# Substitutions in a minibinder against a putative Se/S carrier protein

The target was the putative Se/S carrier protein-like domain-containing protein from Eubacteriales.

Target sequence: MTEEYYLYTFESTHGAIATEKLLKALGCTVMPVPRHISTSCGISVRVAVDKFGSSKEIFLGSTDLSPDEYHVYHITDDKSDREHGFKFEQVVL

Starting binder sequence: SREEEVRELLKLLERSMRNFGFVELLRELRREVRRADISDYEALLRILQRFWERFEREWEERRRR

Here is the predicted structure of the unmutated complex.
């Protein structure tokens, strides 16, 4: 079983809170940052694959964050492969 | 304000715990928040920090099995 999603990560709690507020109506999930990804803030916002395009429009159109205050990742997590199933790739908005 | 931010973070934590099915941890968090003075920002912040750390650890363990 493989999970796939997009993940917004932040350098501050302000970024996480502000982004959750922007994406709440579209649909998003707050979660811990997976240990494979390095951030100064341990709070992240996940968005389903089919919602990502809309989330990008909303985020870029309304965010007060500068580019160095957030990162976006495409995540696949094959739960049947405990050791190598988690993969991430940075996405440039 | 800092006080508003801490309350917002606690709401996010509760929602995340619920969404991932951490029912017992969520109950503990709610009990601790109920016992705290809601005007005591420092107490709420300490609760937030402890429970986010526990949630992150347990979430990682479940993800890894």

All structures and binding outcomes described here were computational predictions, not measurements.

## 1. E8D/L45E

The binder mutant E8D/L45E underperformed in silico against the starting design, which remained the reference. D8 kept the contact with target I17 and added a salt bridge to target K21. Position 45 had no lasting target contact, yet binder W52 lost its hydrogen bond to the target's G42 backbone. A charge in place of leucine may have disturbed the binder's own packing.

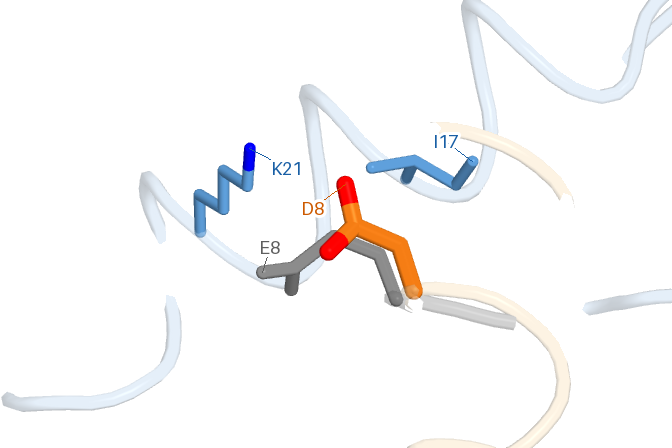
E8D beside target I17 and K21, with the old side chain gray, the new one orange and target residues blue. The close-ups each come from a single predicted structure, whose polar contacts are dashed; only those that persist from model to model count as bonds in the text.

## 2. E5L/R63K

With E5L/R63K, predicted affinity fell sharply. L5 still lay against target I17 but could not hydrogen-bond to target T13 as glutamate had. K63 preserved the salt bridge to target D77. The lost polar contact was a plausible cause, although the two substitutions were not separated.

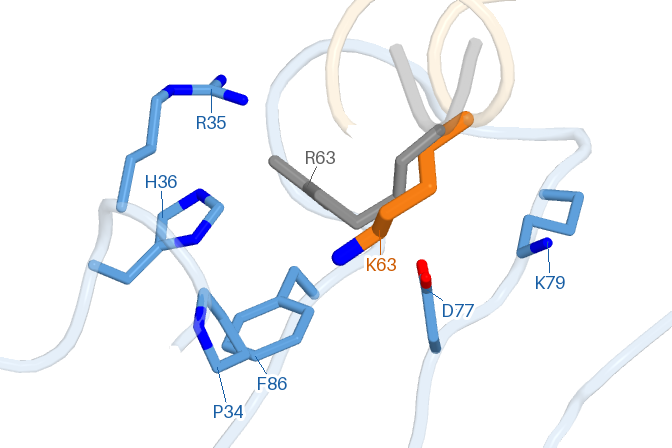
R63K among target residues including R35, D77 and F86.

## 3. R64S/R65E

R64S/R65E left predicted affinity about level and was not kept. The backbone hydrogen bond between binder R64 and target R82 gave way to a glancing contact, while position 65 only brushed R82 in either form. The binder's tail seemed to contribute little.

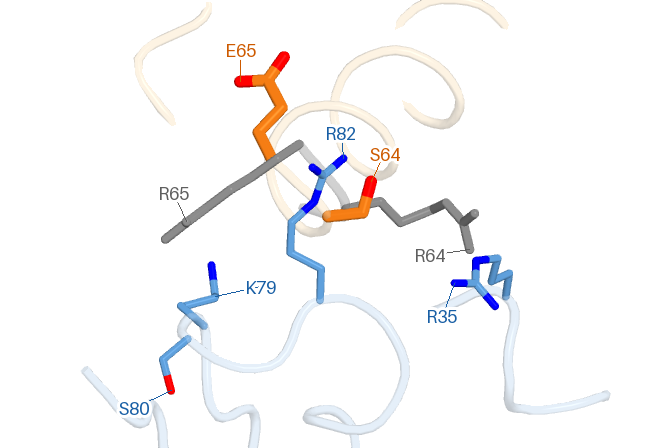
R64S/R65E near target R35, K79, S80 and R82.

## 4. E5H/E8D

E5H/E8D came out ahead in the prediction and became the reference. H5 gave up contact with target I17 but, unlike leucine, maintained the hydrogen bond to target T13. D8 again touched target I17 and paired with the positive charge of target K21. Since E8D also occurred in mutant 1, the opposite outcomes pointed to its partners: harm from L45E, help from E5H, or both.

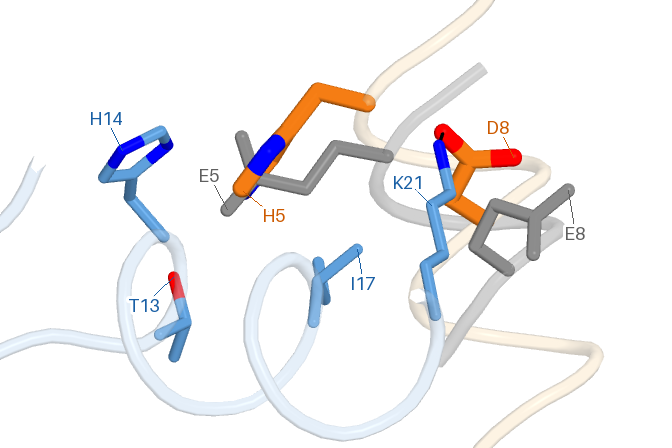
E5H/E8D with target T13, H14, I17 and K21.

## 5. S16V/F55Y

S16V/F55Y was far less likely to bind, by the model, and yielded no reliable complex. In the reference, binder S16 sat against target V30 and hydrogen-bonded to its backbone, while binder F55 rested on target P32. A branched valine might have crowded that backbone, but the tyrosine hydroxyl could also have been responsible.

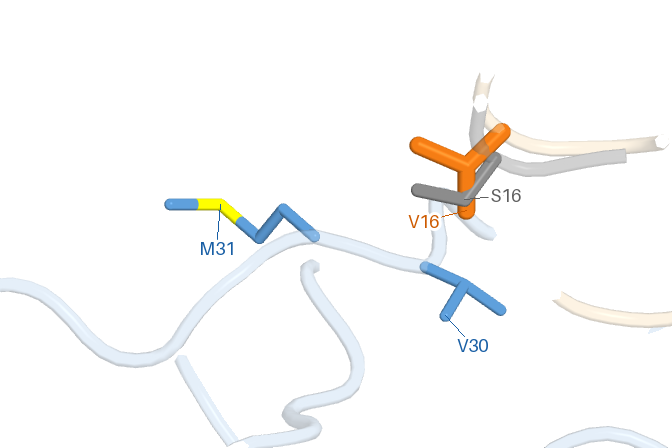
S16V beside target V30 and M31.

## 6. L9F/F55M

Predicted affinity dropped steeply for L9F/F55M. F9 reached target I43 as well as I17, and M55 retained the contact with target P32. However, binder H5 lost its hydrogen bond to target T13, and binder L12 lost touch with target I43. The larger ring may have gained its contact by displacing its neighbours.

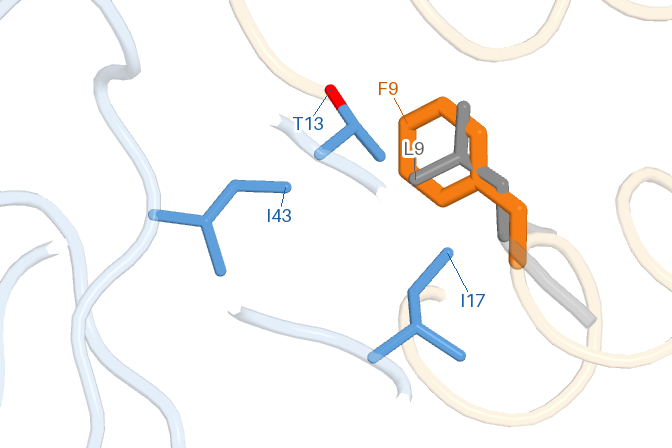
L9F with target T13, I17 and I43.

## 7. L10F/L12M

L10F/L12M outperformed the reference in silico and replaced it, carrying E5H/E8D along. Binder L12 had touched target I17, V30 and I43; M12 kept these and also reached A16 and E20. Long, unbranched methionine probably fitted this largely nonpolar patch more closely. F10 made no persistent target contact, though an effect through the binder's fold could not be excluded.

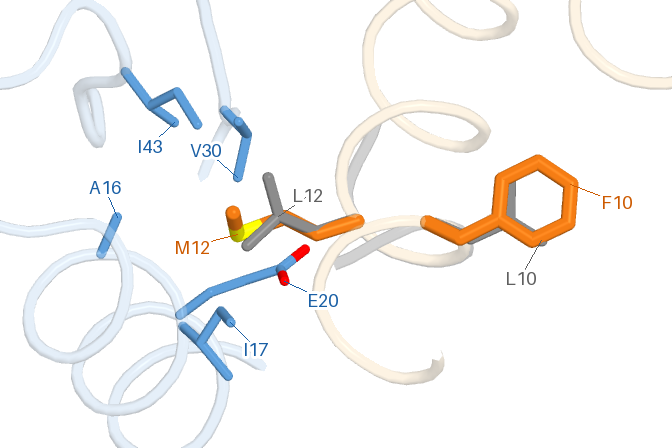
L10F/L12M with target A16, I17, E20, V30 and I43.

## 8. E14A/S16A

E14A/S16A performed about as well as the reference in silico and was not adopted. Binder position 14 stayed off the interface. A16 lost the serine's hydrogen bond but still fitted against target V30, suggesting that small size mattered more here than the hydroxyl.

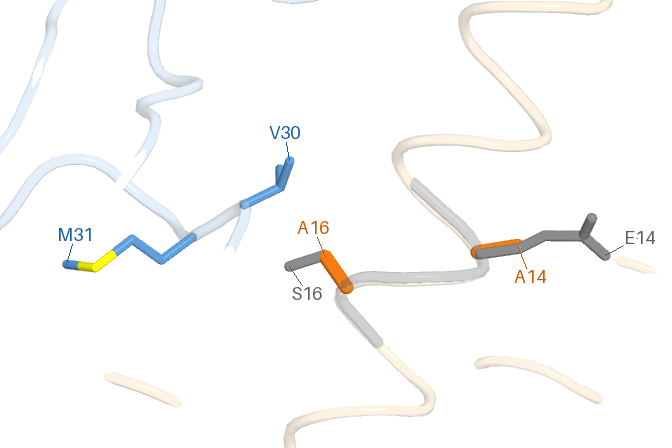
E14A/S16A with target V30 and M31.

## 9. Q49M/E53R

Q49M/E53R came out roughly even in the prediction, so the reference stood. Neither original residue had engaged the target consistently. M49 merely grazed target T13, C41 and I43, and R53 found no partner, so both positions appeared peripheral.

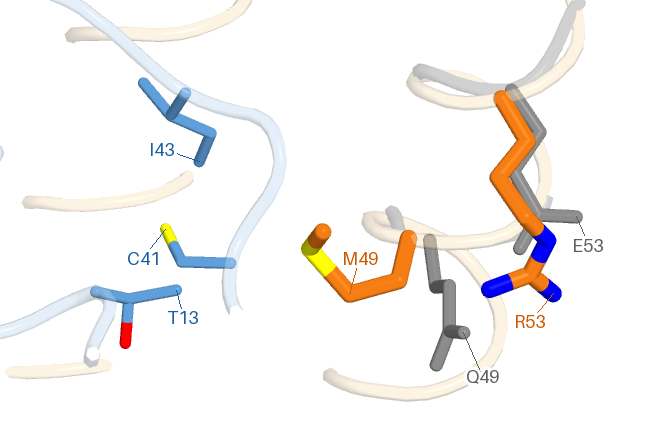
Q49M/E53R with target T13, C41 and I43.

## 10. L13V/Q49M

Predicted affinity hardly moved with L13V/Q49M, and neither substitution was retained. Shortening binder L13 to valine removed its contact with target I43, while M49 settled against target T13. The loss and gain may have cancelled, or both may have been minor.

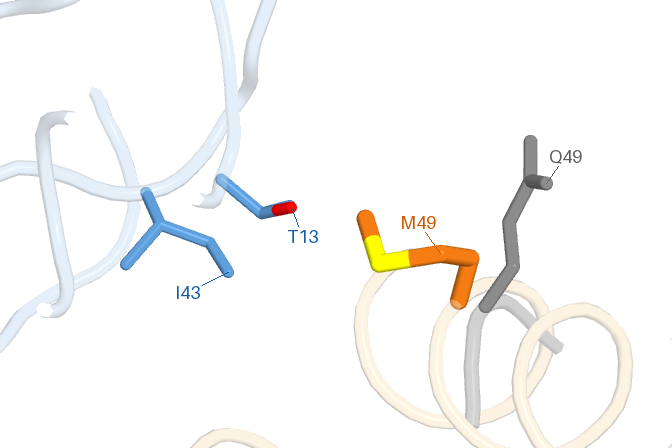
Q49M beside target T13 and I43.

## 11. F20W/R65E

F20W/R65E was about as likely to bind as the reference, by the model, and did not replace it. W20 kept the phenylalanine's contacts with target T29 and M31, reached target R46 and hydrogen-bonded to the target's V30 backbone. Position 65 still only skimmed target R82. The contacts did not explain why these additions brought no benefit.

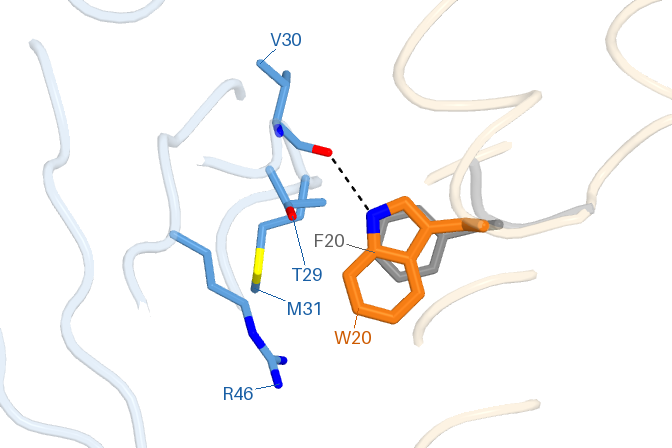
F20W with target T29, V30, M31 and R46.

## 12. H5N/F20Y

H5N/F20Y came out behind in the prediction. N5 lost the hydrogen bond to target T13, perhaps because asparagine was too short. Y20 formed a hydrogen bond to target T29 but left target M31. Either change could have been costly, though the T13 bond had also disappeared in mutants 2 and 6, which likewise underperformed.

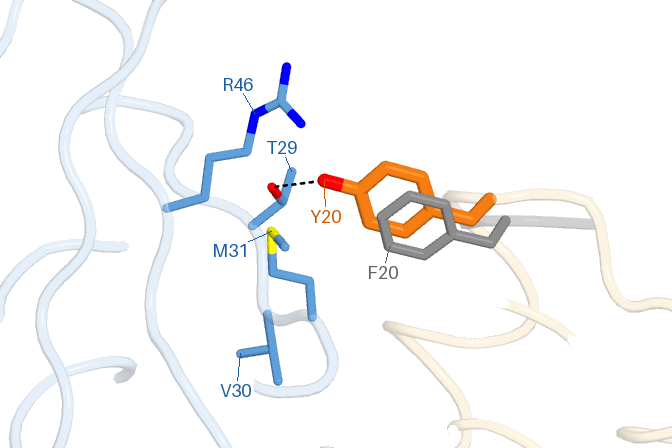
F20Y with target T29, V30, M31 and R46.

## 13. S16F/R63Y

S16F/R63Y underperformed badly in silico, and the binder could not be placed with confidence. Phenylalanine probably needed more room than serine had occupied beside target V30. Uncharged tyrosine also could not reproduce the salt bridge from binder R63 to target D77.

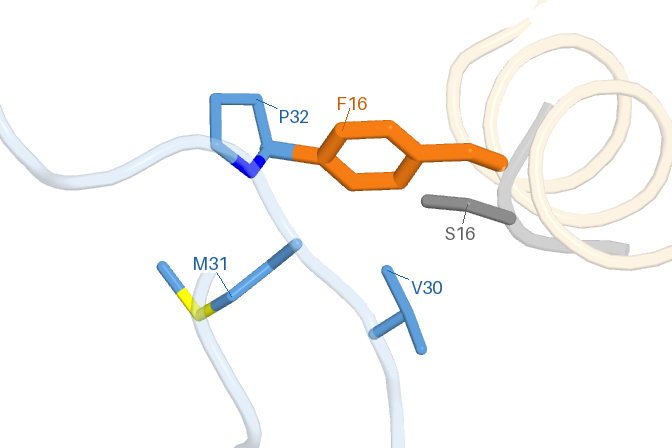
S16F beside target V30, M31 and P32.

## 14. S16W/R63L

For S16W/R63L, predicted affinity fell a long way, again without a dependable binding geometry. The likely causes resembled those in mutant 13: a bulky ring against target V30 and no positive charge to meet target D77. Their shares of the damage remained unknown.

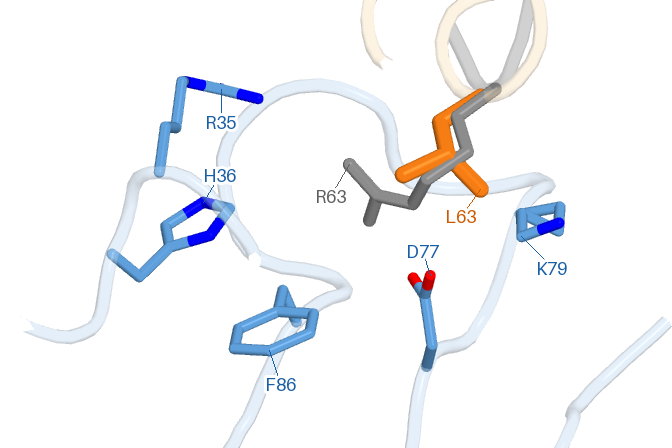
R63L laid onto the earlier design's pose, near target R35, D77 and F86.

## 15. L9E/R15T

The model rated L9E/R15T much less likely to bind and gave no trustworthy arrangement of the chains. In the reference, binder L9 lay against target T13 and I17, and binder R15 formed a salt bridge with target E20. Glutamate presumably brought a charge into a site suited to a hydrophobic group, while threonine removed a useful one.

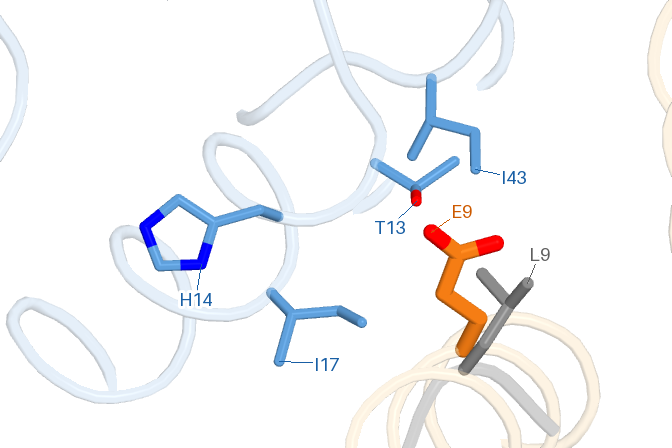
L9E laid onto the earlier design's pose, with target T13, H14, I17 and I43.

## 16. R64M/R65M

R64M/R65M made little difference in silico and was not carried forward. Both methionines made backbone hydrogen bonds with target R82, and the close approach of like charges between binder R64 and target R35 was gone. As in mutant 3, the identity of the terminal side chains seemed unimportant.

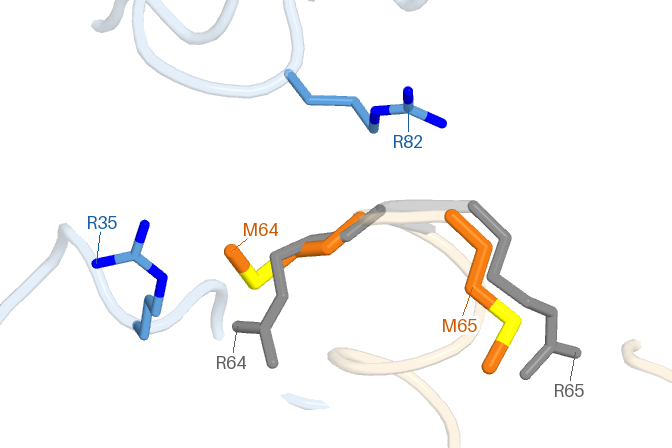
R64M/R65M near target R35 and R82.

## 17. D8W/R15E

D8W/R15E finished far behind the reference in the prediction. W8 still touched target I17 and hydrogen-bonded to target E20, but the salt bridge to target K21 vanished. E15 lost the arginine's bridge to E20 and had no stable target contact. Losing these charge pairs, perhaps with repulsion from E20, was a likely explanation.

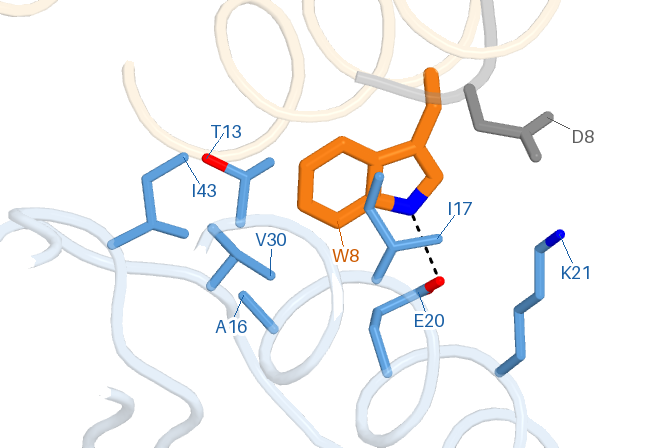
D8W among target residues including I17, E20 and K21.

## 18. L9E/E60D

L9E/E60D caused a large fall in predicted affinity. E9 only grazed target T13, I17 and I43, whereas leucine had nestled against T13 and I17. D60 still touched target R35 but lost the longer glutamate's salt bridge and its hydrogen bond to that residue's backbone. Together with mutant 15, this argued against an acid at position 9, although L9E was never tested alone.

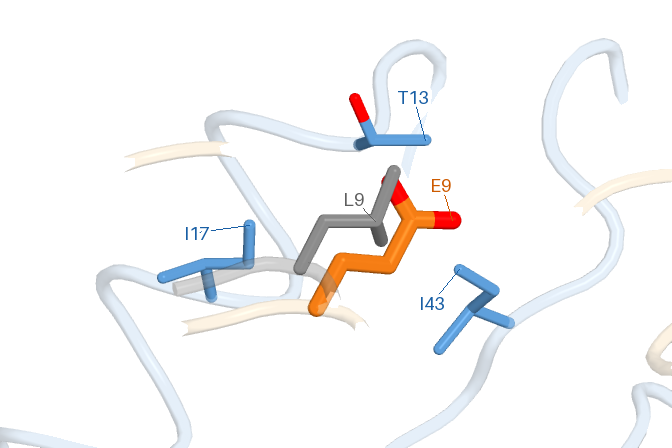
L9E with target T13, I17 and I43.

## 19. S16I/E60W

S16I/E60W strongly underperformed in silico. I16 contacted target V30 and M31 without the serine's hydrogen bond, and W60 lay on target P34 and R35 without the glutamate's polar interactions. Binder M12 also lost contact with target A16 and E20, suggesting that extra bulk at position 16 had shifted the binder's first helix.

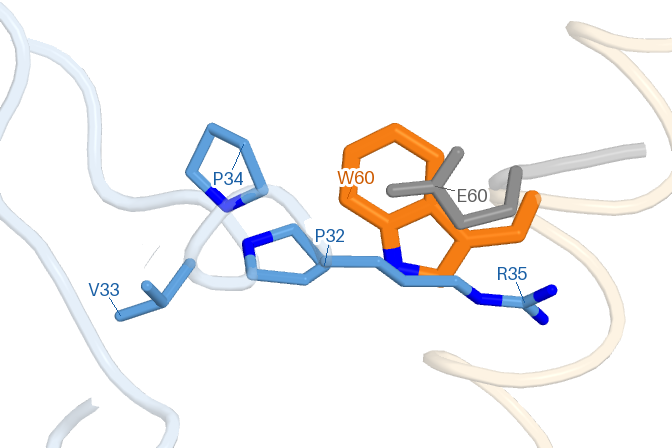
E60W beside target P32, V33, P34 and R35.

## The best design and what the predictions favored

Mutant 7 was the best design overall. It carried E5H/E8D/L10F/L12M, had a confidently predicted interface and came out far ahead of the starting design in silico.

Final binder sequence: SREEHVRDLFKMLERSMRNFGFVELLRELRREVRRADISDYEALLRILQRFWERFEREWEERRRR

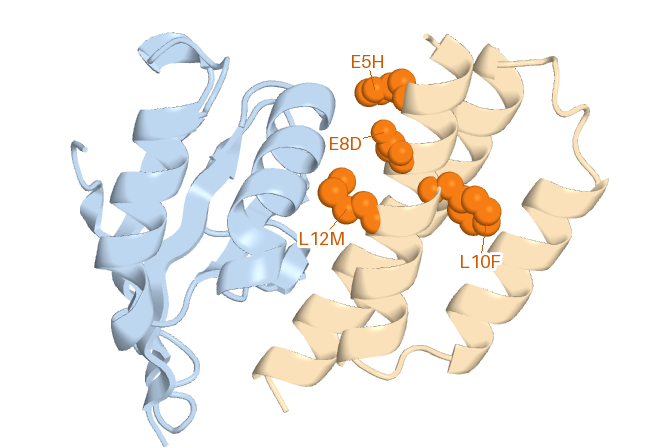
The whole final complex, with the target pale blue, the binder pale orange and side chains that differ from the start as orange spheres.

On the binder's first helix, the predictions favored aliphatic side chains against the target patch around I17, V30 and I43: leucine at 9 and methionine at 12. Polar contacts bordered this patch, with histidine at 5 hydrogen-bonding to target T13, aspartate at 8 pairing with target K21 and arginine at 15 pairing with target E20. Position 16 suited a small residue, serine or alanine, beside target V30. Position 20 accepted phenylalanine or tryptophan over target T29 and M31.

On the third helix, the aromatic binder residues W52, F55 and W59 covered the target surface around M31 and P32, though neither tryptophan was varied. The favored designs also kept glutamate at 60 for target R35 and arginine at 63 for target D77. Binder positions 14, 49, 53, 64 and 65 tolerated the substitutions tried.

Because every mutant changed a pair of residues, these preferences remained inferences. The predictions argued against anything larger than serine at 16, an acid or aromatic ring at 9, and giving up the hydrogen bond to target T13 or the salt bridges around the hydrophobic contacts.